The starting design is a 72-residue minibinder that lays two helices and a loop against the strands and neighbouring loops of a fimbrial-like protein from Providencia.

Target sequence: MLNIRNHKLSTLVACLLMASTMQSFAGNKLEILADIQSIGECDIEVTPSNIEMTRRPVVGDFRLNDAVDITPIKLSYQCRDYETTVMPEVMVTGDVSNDPNLFLTENPAGAKGVGFMLKNGEVSELVGFYSKGKTLKNNESFYLPAGSTKGSLPMTIGFVRQADNSTVTAGSAKASILLTVVMP

Starting binder sequence: SFLYLNENGKPYTAEEIKEWREAMYRPLDKLLEYIEKNAGKMSPRRYERMLRAQERAARKVEKRFKEMKEQL

Predicted structure:
Amino acid sequence: MLNIRNHKLSTLVACLLMASTMQSFAGNKLEILADIQSIGECDIEVTPSNIEMTRRPVVGDFRLNDAVDITPIKLSYQCRDYETTVMPEVMVTGDVSNDPNLFLTENPAGAKGVGFMLKNGEVSELVGFYSKGKTLKNNESFYLPAGSTKGSLPMTIGFVRQADNSTVTAGSAKASILLTVVMP
Amino acid sequence: SFLYLNENGKPYTAEEIKEWREAMYRPLDKLLEYIEKNAGKMSPRRYERMLRAQERAARKVEKRFKEMKEQL
């Protein structure tokens, strides 16, 4: 099951705690030269946010370099209050399989030798899926377009064999992937 | 309506909601671990921004968990 966050909260200021003793500074003037920074917020959504592969593949279906199933997904973003030269960063995090290019939640009773591959972009062919396009690995980042307040990007999930040619063992395969927006 | 549906197009069960929350906390914890492990390789500003992003992500997970429970 892939679950993607619905919401990114902005960096916001202004927790003013007016708790207590106020000291009057009548007649005083304070000037502060402040470094003005672009403070931005981006909200991202992934559609679909949870995926069950509808095929029930068998061990023999898993060939090196090929996917047994793929699912297109769309990353939608809406950003505000940032400079047009800023490129928001999206960081990818999840449970890594024995193959560092794949996500797979550890399960001693689960499937072995397989995993889920995330592509930045559309990759529509099963044959050669592992090597095509731009693979996003755990702790990697990509960037949203500068100057865009909203838009969408295509992404792809593929169910693939681990590249080390490990023995494929039948069982449940699950992964969770978190996409986190980091404003510069 | 903000009806959250599982991958089969049906409302989440109570067990699925718990499993969903546990599944999302694993990458949240890994992100925090990554930030702390790499703190010496990043600027103080980047470190702060990454921590805030991780905290916002955690609050979003908790908000959705609460919303899912309200649908039961």

On the binder's first helix, Met24, Pro27, Leu28 and Leu31 cover a strand surface around target Leu178 and Thr180, while Arg26 and Lys30 pair with target Asp95. The second helix reaches target Glu89, Met91 and Val182, and the loop lies beside target Asn50 and Glu52. All structures and outcomes here are computed predictions, with no laboratory measurement behind them. Each variant is made from, and compared with, the best design so far, called the parent.

Problem: How does p.Pro27Lys, in the first helix, compare with the parent?

Solution: It ranks far worse and is dropped. Pro27 rests against target Thr93, Ser176 and Leu178, whereas the lysine variant cannot be placed reliably. A long, charged side chain probably fits poorly in this close-packed spot.

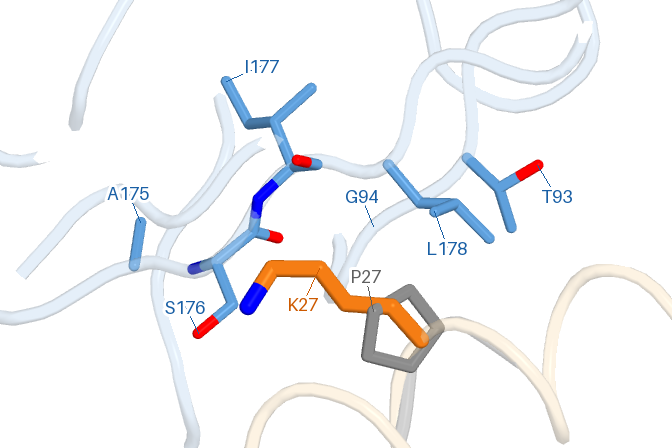
p.Pro27Lys on the parent's pose, with the old side chain gray, the new one orange, and target residues including Thr93, Ser176 and Leu178 blue. In every panel, a dashed line is a polar contact in that particular model; some don't hold up in repeat predictions, and the text doesn't count them.

Problem: What comes of p.Pro27Phe + p.Arg64Gln, one substitution in each helix?

Solution: The pair scores far below the parent, which stays. Phe27 keeps target Ser176 and Leu178 but trades Thr93 for Gly94 and Asp95. The binder shifts, losing loop contacts with target Asn50 and Glu52. Arg64 only grazes the target and Gln64 has no lasting contact, so the bulky ring is the likelier cause, though it is not tested alone.

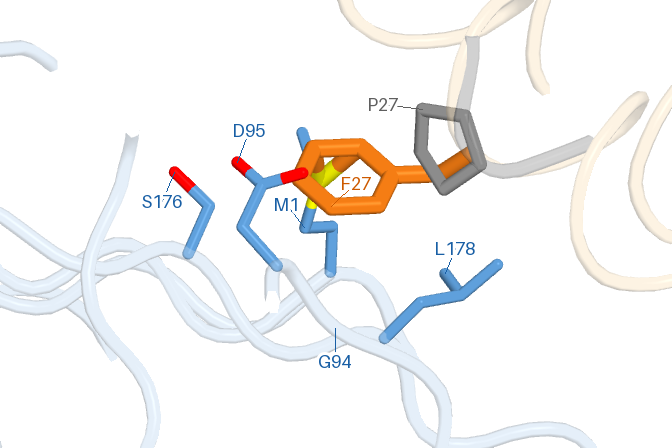
p.Pro27Phe beside target Gly94, Asp95, Ser176 and Leu178, with the parent laid onto the new pose.

Problem: Where does an acidic side chain, p.Pro27Glu, place the design?

Solution: Far below the parent, so proline remains. Glu27 touches target Gly94 and Leu178 but brings its negative charge near target Asp95. Repulsion may explain why the binder moves, losing the backbone hydrogen bond between its Ala23 and target Ser176.

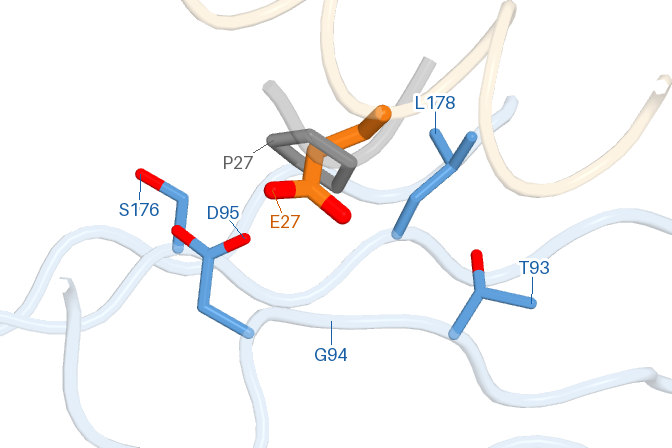
p.Pro27Glu among target Thr93, Gly94, Asp95, Ser176 and Leu178.

Problem: How does p.Ala23Met + p.Lys30Arg, both in the first helix, fare?

Solution: It ranks about level with the parent and is not kept. Met23 retains the backbone bond to target Ser176 and adds packing against target Thr105, Lys174 and Ala175. Arg30 preserves the salt bridge to target Asp95. The pose changes, however, and lost hydrogen bonds to target Asn50 and Thr105 may offset the gains.

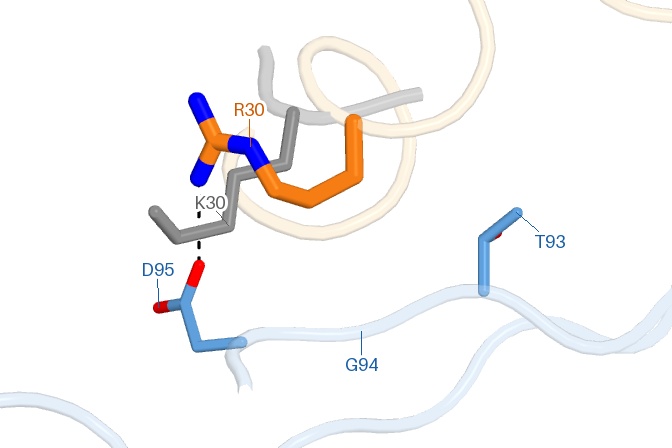
p.Lys30Arg next to target Thr93, Gly94 and Asp95.

Problem: What does an amide side chain, p.Pro27Asn, do to the ranking?

Solution: The variant ranks better and becomes the parent. Asn27 still lies against target Leu178 and hydrogen-bonds to target Ser176, which proline only touches. The binder resettles, giving up the bonds from its Ala23 and Arg26 to target Ser176 and Thr105. A compact, neutral, polar group seems to suit this site better than a large or charged one.

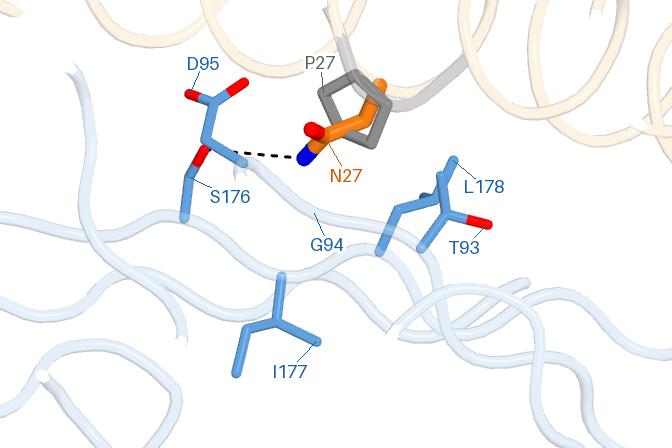
p.Pro27Asn near target Thr93, Ser176 and Leu178, with the earlier binder laid onto the new pose.

Problem: What follows from p.Arg26Phe + p.Met50Ala, in the first and second helices?

Solution: The design scores far below the parent and is discarded. In the parent, Arg26 forms a salt bridge with target Asp95, and Met50 brushes target Met91 and Val182. The variant has no dependable placement. Losing the charge pair, the nonpolar bulk or both could be responsible.

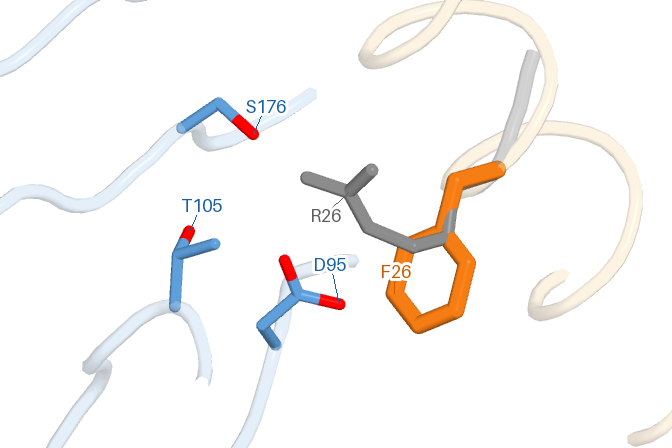
p.Arg26Phe on the parent's pose, near target Asp95, Thr105 and Ser176.

Problem: How does the first-helix pair p.Asn27Gln + p.Lys30Phe rank?

Solution: It ranks far worse, and the parent stands. The longer Gln27 hydrogen-bonds to target Gly94 and Asp95 instead of Ser176. Phe30 touches target Gly94 and Asp95 as lysine does, but cannot form the salt bridge. The shifted binder gains packing elsewhere, which apparently fails to make up for the redirected amide, the missing charge or both.

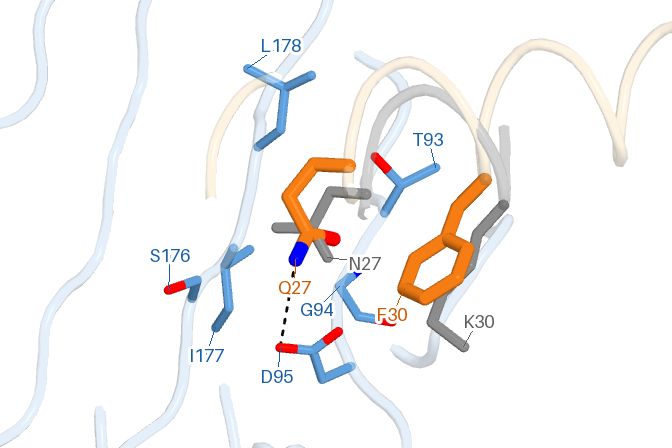
p.Asn27Gln + p.Lys30Phe with target Gly94, Asp95, Ser176 and Leu178.

Problem: What is the effect of p.Glu7His + p.Arg49Trp, in the loop and second helix?

Solution: The ranking is essentially unchanged, and neither is carried forward. His7 replaces a salt bridge to target Lys29 with hydrogen bonds to target Lys29 and Glu52. Trp49 loses arginine's hydrogen bond to the backbone of target Pro184 but lies against target Met183 and Pro184. These look like roughly even trades.

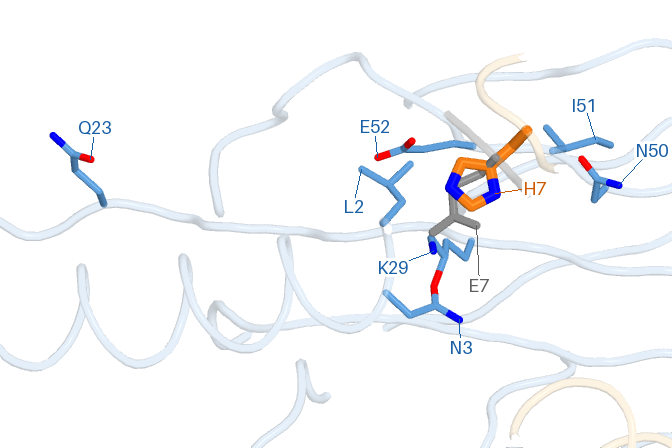
p.Glu7His near target Lys29, Asn50, Ile51 and Glu52.

Problem: Where does p.Met24Arg + p.Leu31Phe, along the first helix, land?

Solution: It scores far below the parent and is set aside. Met24's packing against target Leu33 gives way to a hydrogen bond from Arg24 to target Ser176. Phe31 keeps leucine's contact with target Thr180 and adds target Met91 and Thr93 as the pose moves. The added contacts do not explain the drop, though placing a charge near nonpolar side chains may be costly.

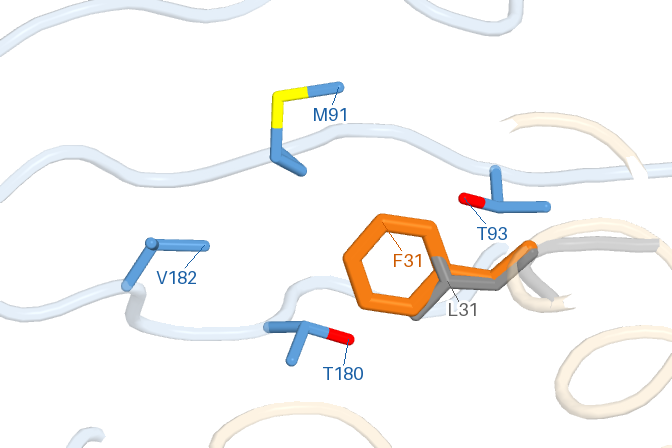
p.Leu31Phe by target Met91, Thr93, Thr180 and Val182, with the parent laid onto the new pose.

Problem: How does the single substitution p.Leu31Lys compare?

Solution: The variant ranks far worse, so leucine stays. Leu31 sits against target Thr180, and with lysine no trustworthy pose emerges. The likely cost is burying a charge where a nonpolar side chain covers the strands.

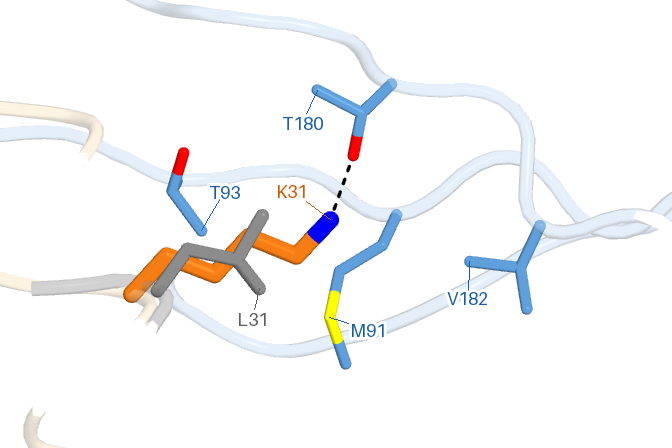
p.Leu31Lys with target Met91, Thr93, Thr180 and Val182.

Problem: What happens with p.Ala53Trp in the second helix?

Solution: It falls far below the parent and is dropped. Ala53 meets target Val182 with only a methyl group, and the tryptophan variant cannot be positioned with confidence. The helix probably lies too close to the target here to admit a large ring.

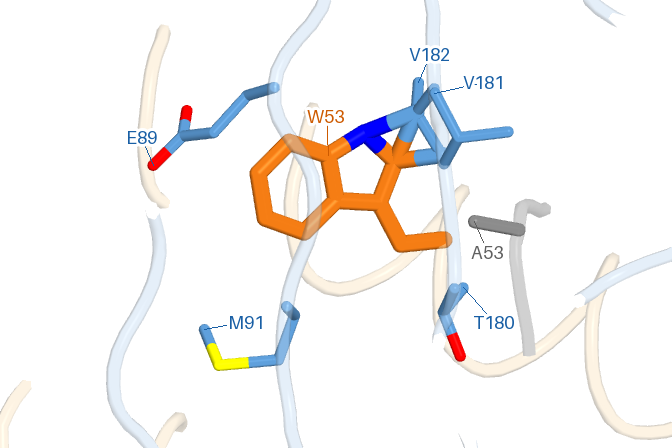
p.Ala53Trp near target Glu89, Met91, Thr180 and Val182.

Problem: How does p.Lys60Met, further along that helix, fare?

Solution: It scores about the same, and the parent is retained. Lys60 lies along target Asp35, Ile36 and Gln37 and hydrogen-bonds to the backbone there. Met60 holds no steady contact, while the shifted binder brings its Tyr34 onto target Met91. The lysine's contacts appear dispensable, or at least replaceable.

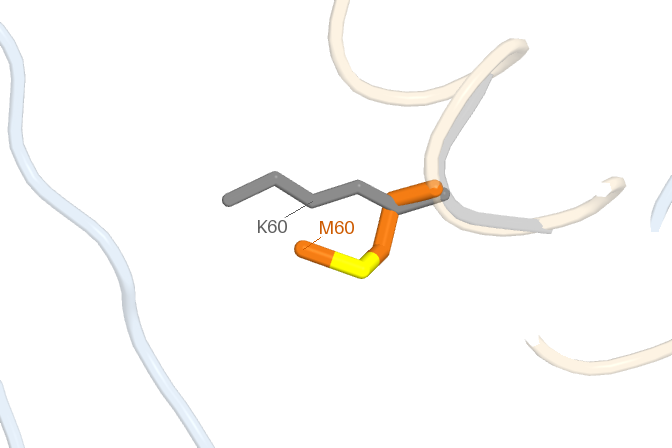
p.Lys60Met with the parent laid onto the new pose and no target residue near enough to draw.

Problem: What results from p.Glu7Ala + p.Arg64Gln, in the loop and second helix?

Solution: The variant scores above the parent, and both substitutions are carried forward. Ala7 gives up the salt bridge to target Lys29 and nestles against target Asn50, Ile51 and Glu52. Gln64 loses the bridge that arginine makes to target Glu45 in this parent. In the adjusted pose, binder Glu19 pairs with target Lys174, and binder Lys60 with target Asp43. Removing an acid from beside target Glu52 may help the loop settle, but neither substitution can be credited alone.

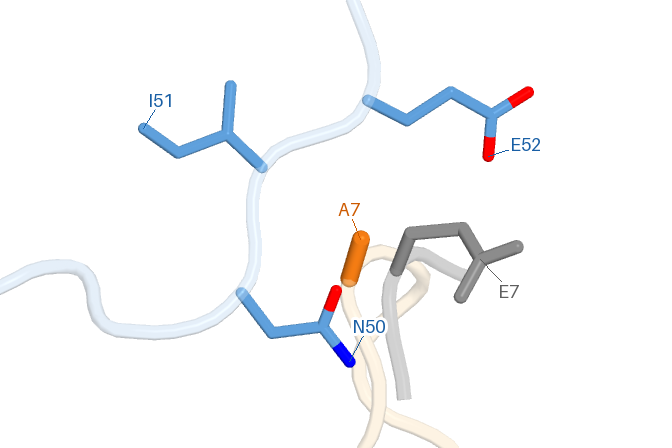
p.Glu7Ala beside target Asn50, Ile51 and Glu52, with the earlier binder laid onto the new pose.

Problem: How does p.Met24Phe + p.Lys63Arg, one in each helix, rank?

Solution: It ranks better and takes over as parent. Met24 only skims target Ser176, Ile177 and Leu178, whereas Phe24 spans target Glu31, Ile32, Leu33, Ser176 and Leu178. Binder Asn27 gains a hydrogen bond to the backbone of target Ser176, although the bridge to target Asp43 goes. Neither residue at binder position 63 engages the target steadily, so the ring filling space across the strands is the more plausible, though unisolated, cause.

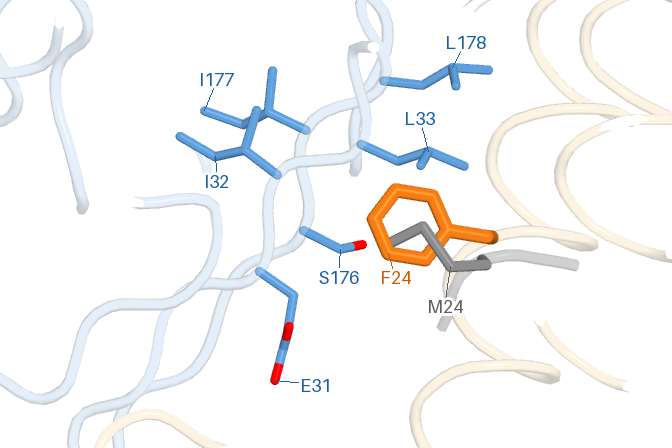
p.Met24Phe among target Glu31, Ile32, Leu33, Ser176 and Leu178.

Problem: What does p.Trp20Tyr + p.Lys60Leu, again one in each helix, produce?

Solution: The design ranks far worse and is not kept. Trp20 covers target Glu31 and Leu33, but Tyr20 meets target Leu16 in a shifted pose that loses loop contacts with target Asn50 and Ile51. Leu60 drops lysine's contacts with target Leu33, Asp35 and Ile36. Since an earlier parent tolerates methionine at position 60, suspicion falls mainly on losing tryptophan.

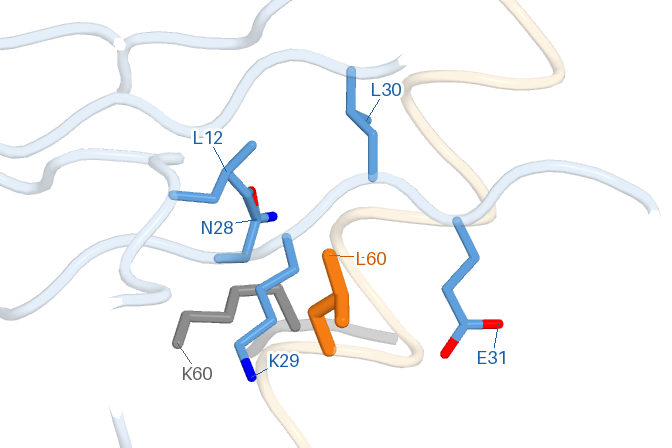
p.Lys60Leu with target Asn28, Lys29, Leu30 and Glu31, the parent laid onto the new pose.

Problem: Where does p.Ala23Arg + p.Leu28Gln, in the first helix, stand?

Solution: It scores far below the parent, which remains. Arg23 makes fuller contact with target Ser176 than alanine does, but Gln28 scarcely reaches target Leu178, against which leucine packs. Hydrogen bonds to target Asn50 and Glu52 and the bridge to target Lys174 also disappear. A weakened nonpolar centre is a reasonable explanation, though arginine's bulk may contribute.

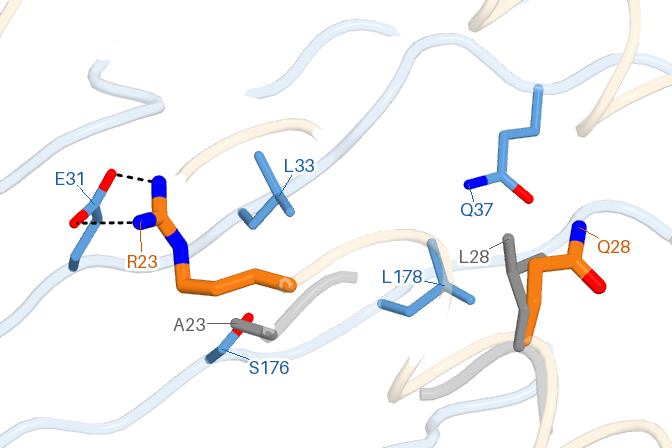
p.Ala23Arg + p.Leu28Gln near target Glu31, Leu33, Ser176 and Leu178.

Problem: How does p.Tyr34Ile + p.Arg46Glu, in the first and second helices, compare?

Solution: It ranks far worse, leaving the parent in place. Tyr34 leans on target Met91 and Asn139, and Arg46 pairs with target Glu89. No reliable arrangement is found for the variant. Reversing the charge could turn attraction into repulsion, and isoleucine may lack the ring's reach, but the two effects cannot be separated.

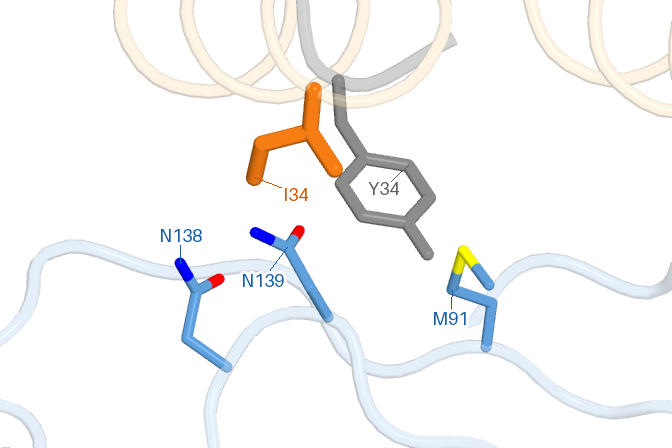
p.Tyr34Ile on the parent's pose, beside target Met91, Asn138 and Asn139.

The best design overall carries p.Glu7Ala + p.Met24Phe + p.Pro27Asn + p.Lys63Arg + p.Arg64Gln. It ranks far better than the starting design, and its interface is predicted with confidence.

Final binder sequence: SFLYLNANGKPYTAEEIKEWREAFYRNLDKLLEYIEKNAGKMSPRRYERMLRAQERAARKVERQFKEMKEQL

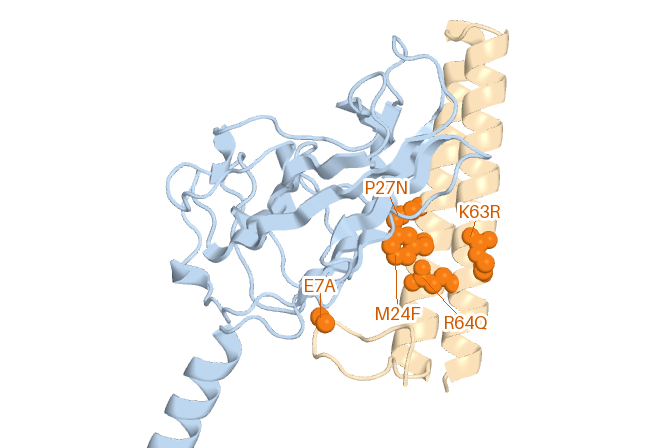
The whole final complex, with the target pale blue, the binder pale orange and side chains that differ from the start as orange spheres.

The predictions favor a binder whose first helix covers target Leu33, Leu178 and Thr180 with aromatic and nonpolar side chains: Trp20, Phe24, Leu28 and Leu31. Among them they prefer a small, neutral amide, Asn27, hydrogen-bonded to target Ser176, which is the one gain traced to a single substitution. Small residues appear to suit the close approaches, with binder Ala53 against target Val182 and binder Ala7 beside target Glu52.

Around this centre, the favored design keeps Tyr34 on target Met91 and sets positive charges against the target's acids: Arg26 and Lys30 at target Asp95, and Arg46 at target Glu89. Support for these, as for binder positions 7, 20, 24 and 28, comes from paired substitutions and is less certain. Binder positions 60, 63 and 64 seem to carry little of the interface. The predictions most clearly disfavor a charge at binder position 27, lysine at 31 and a large ring at 53. More tentatively, they argue against bulk at 27, polar or charged residues at 24 and 28, and removing the positive charges that face target Asp95 and Glu89.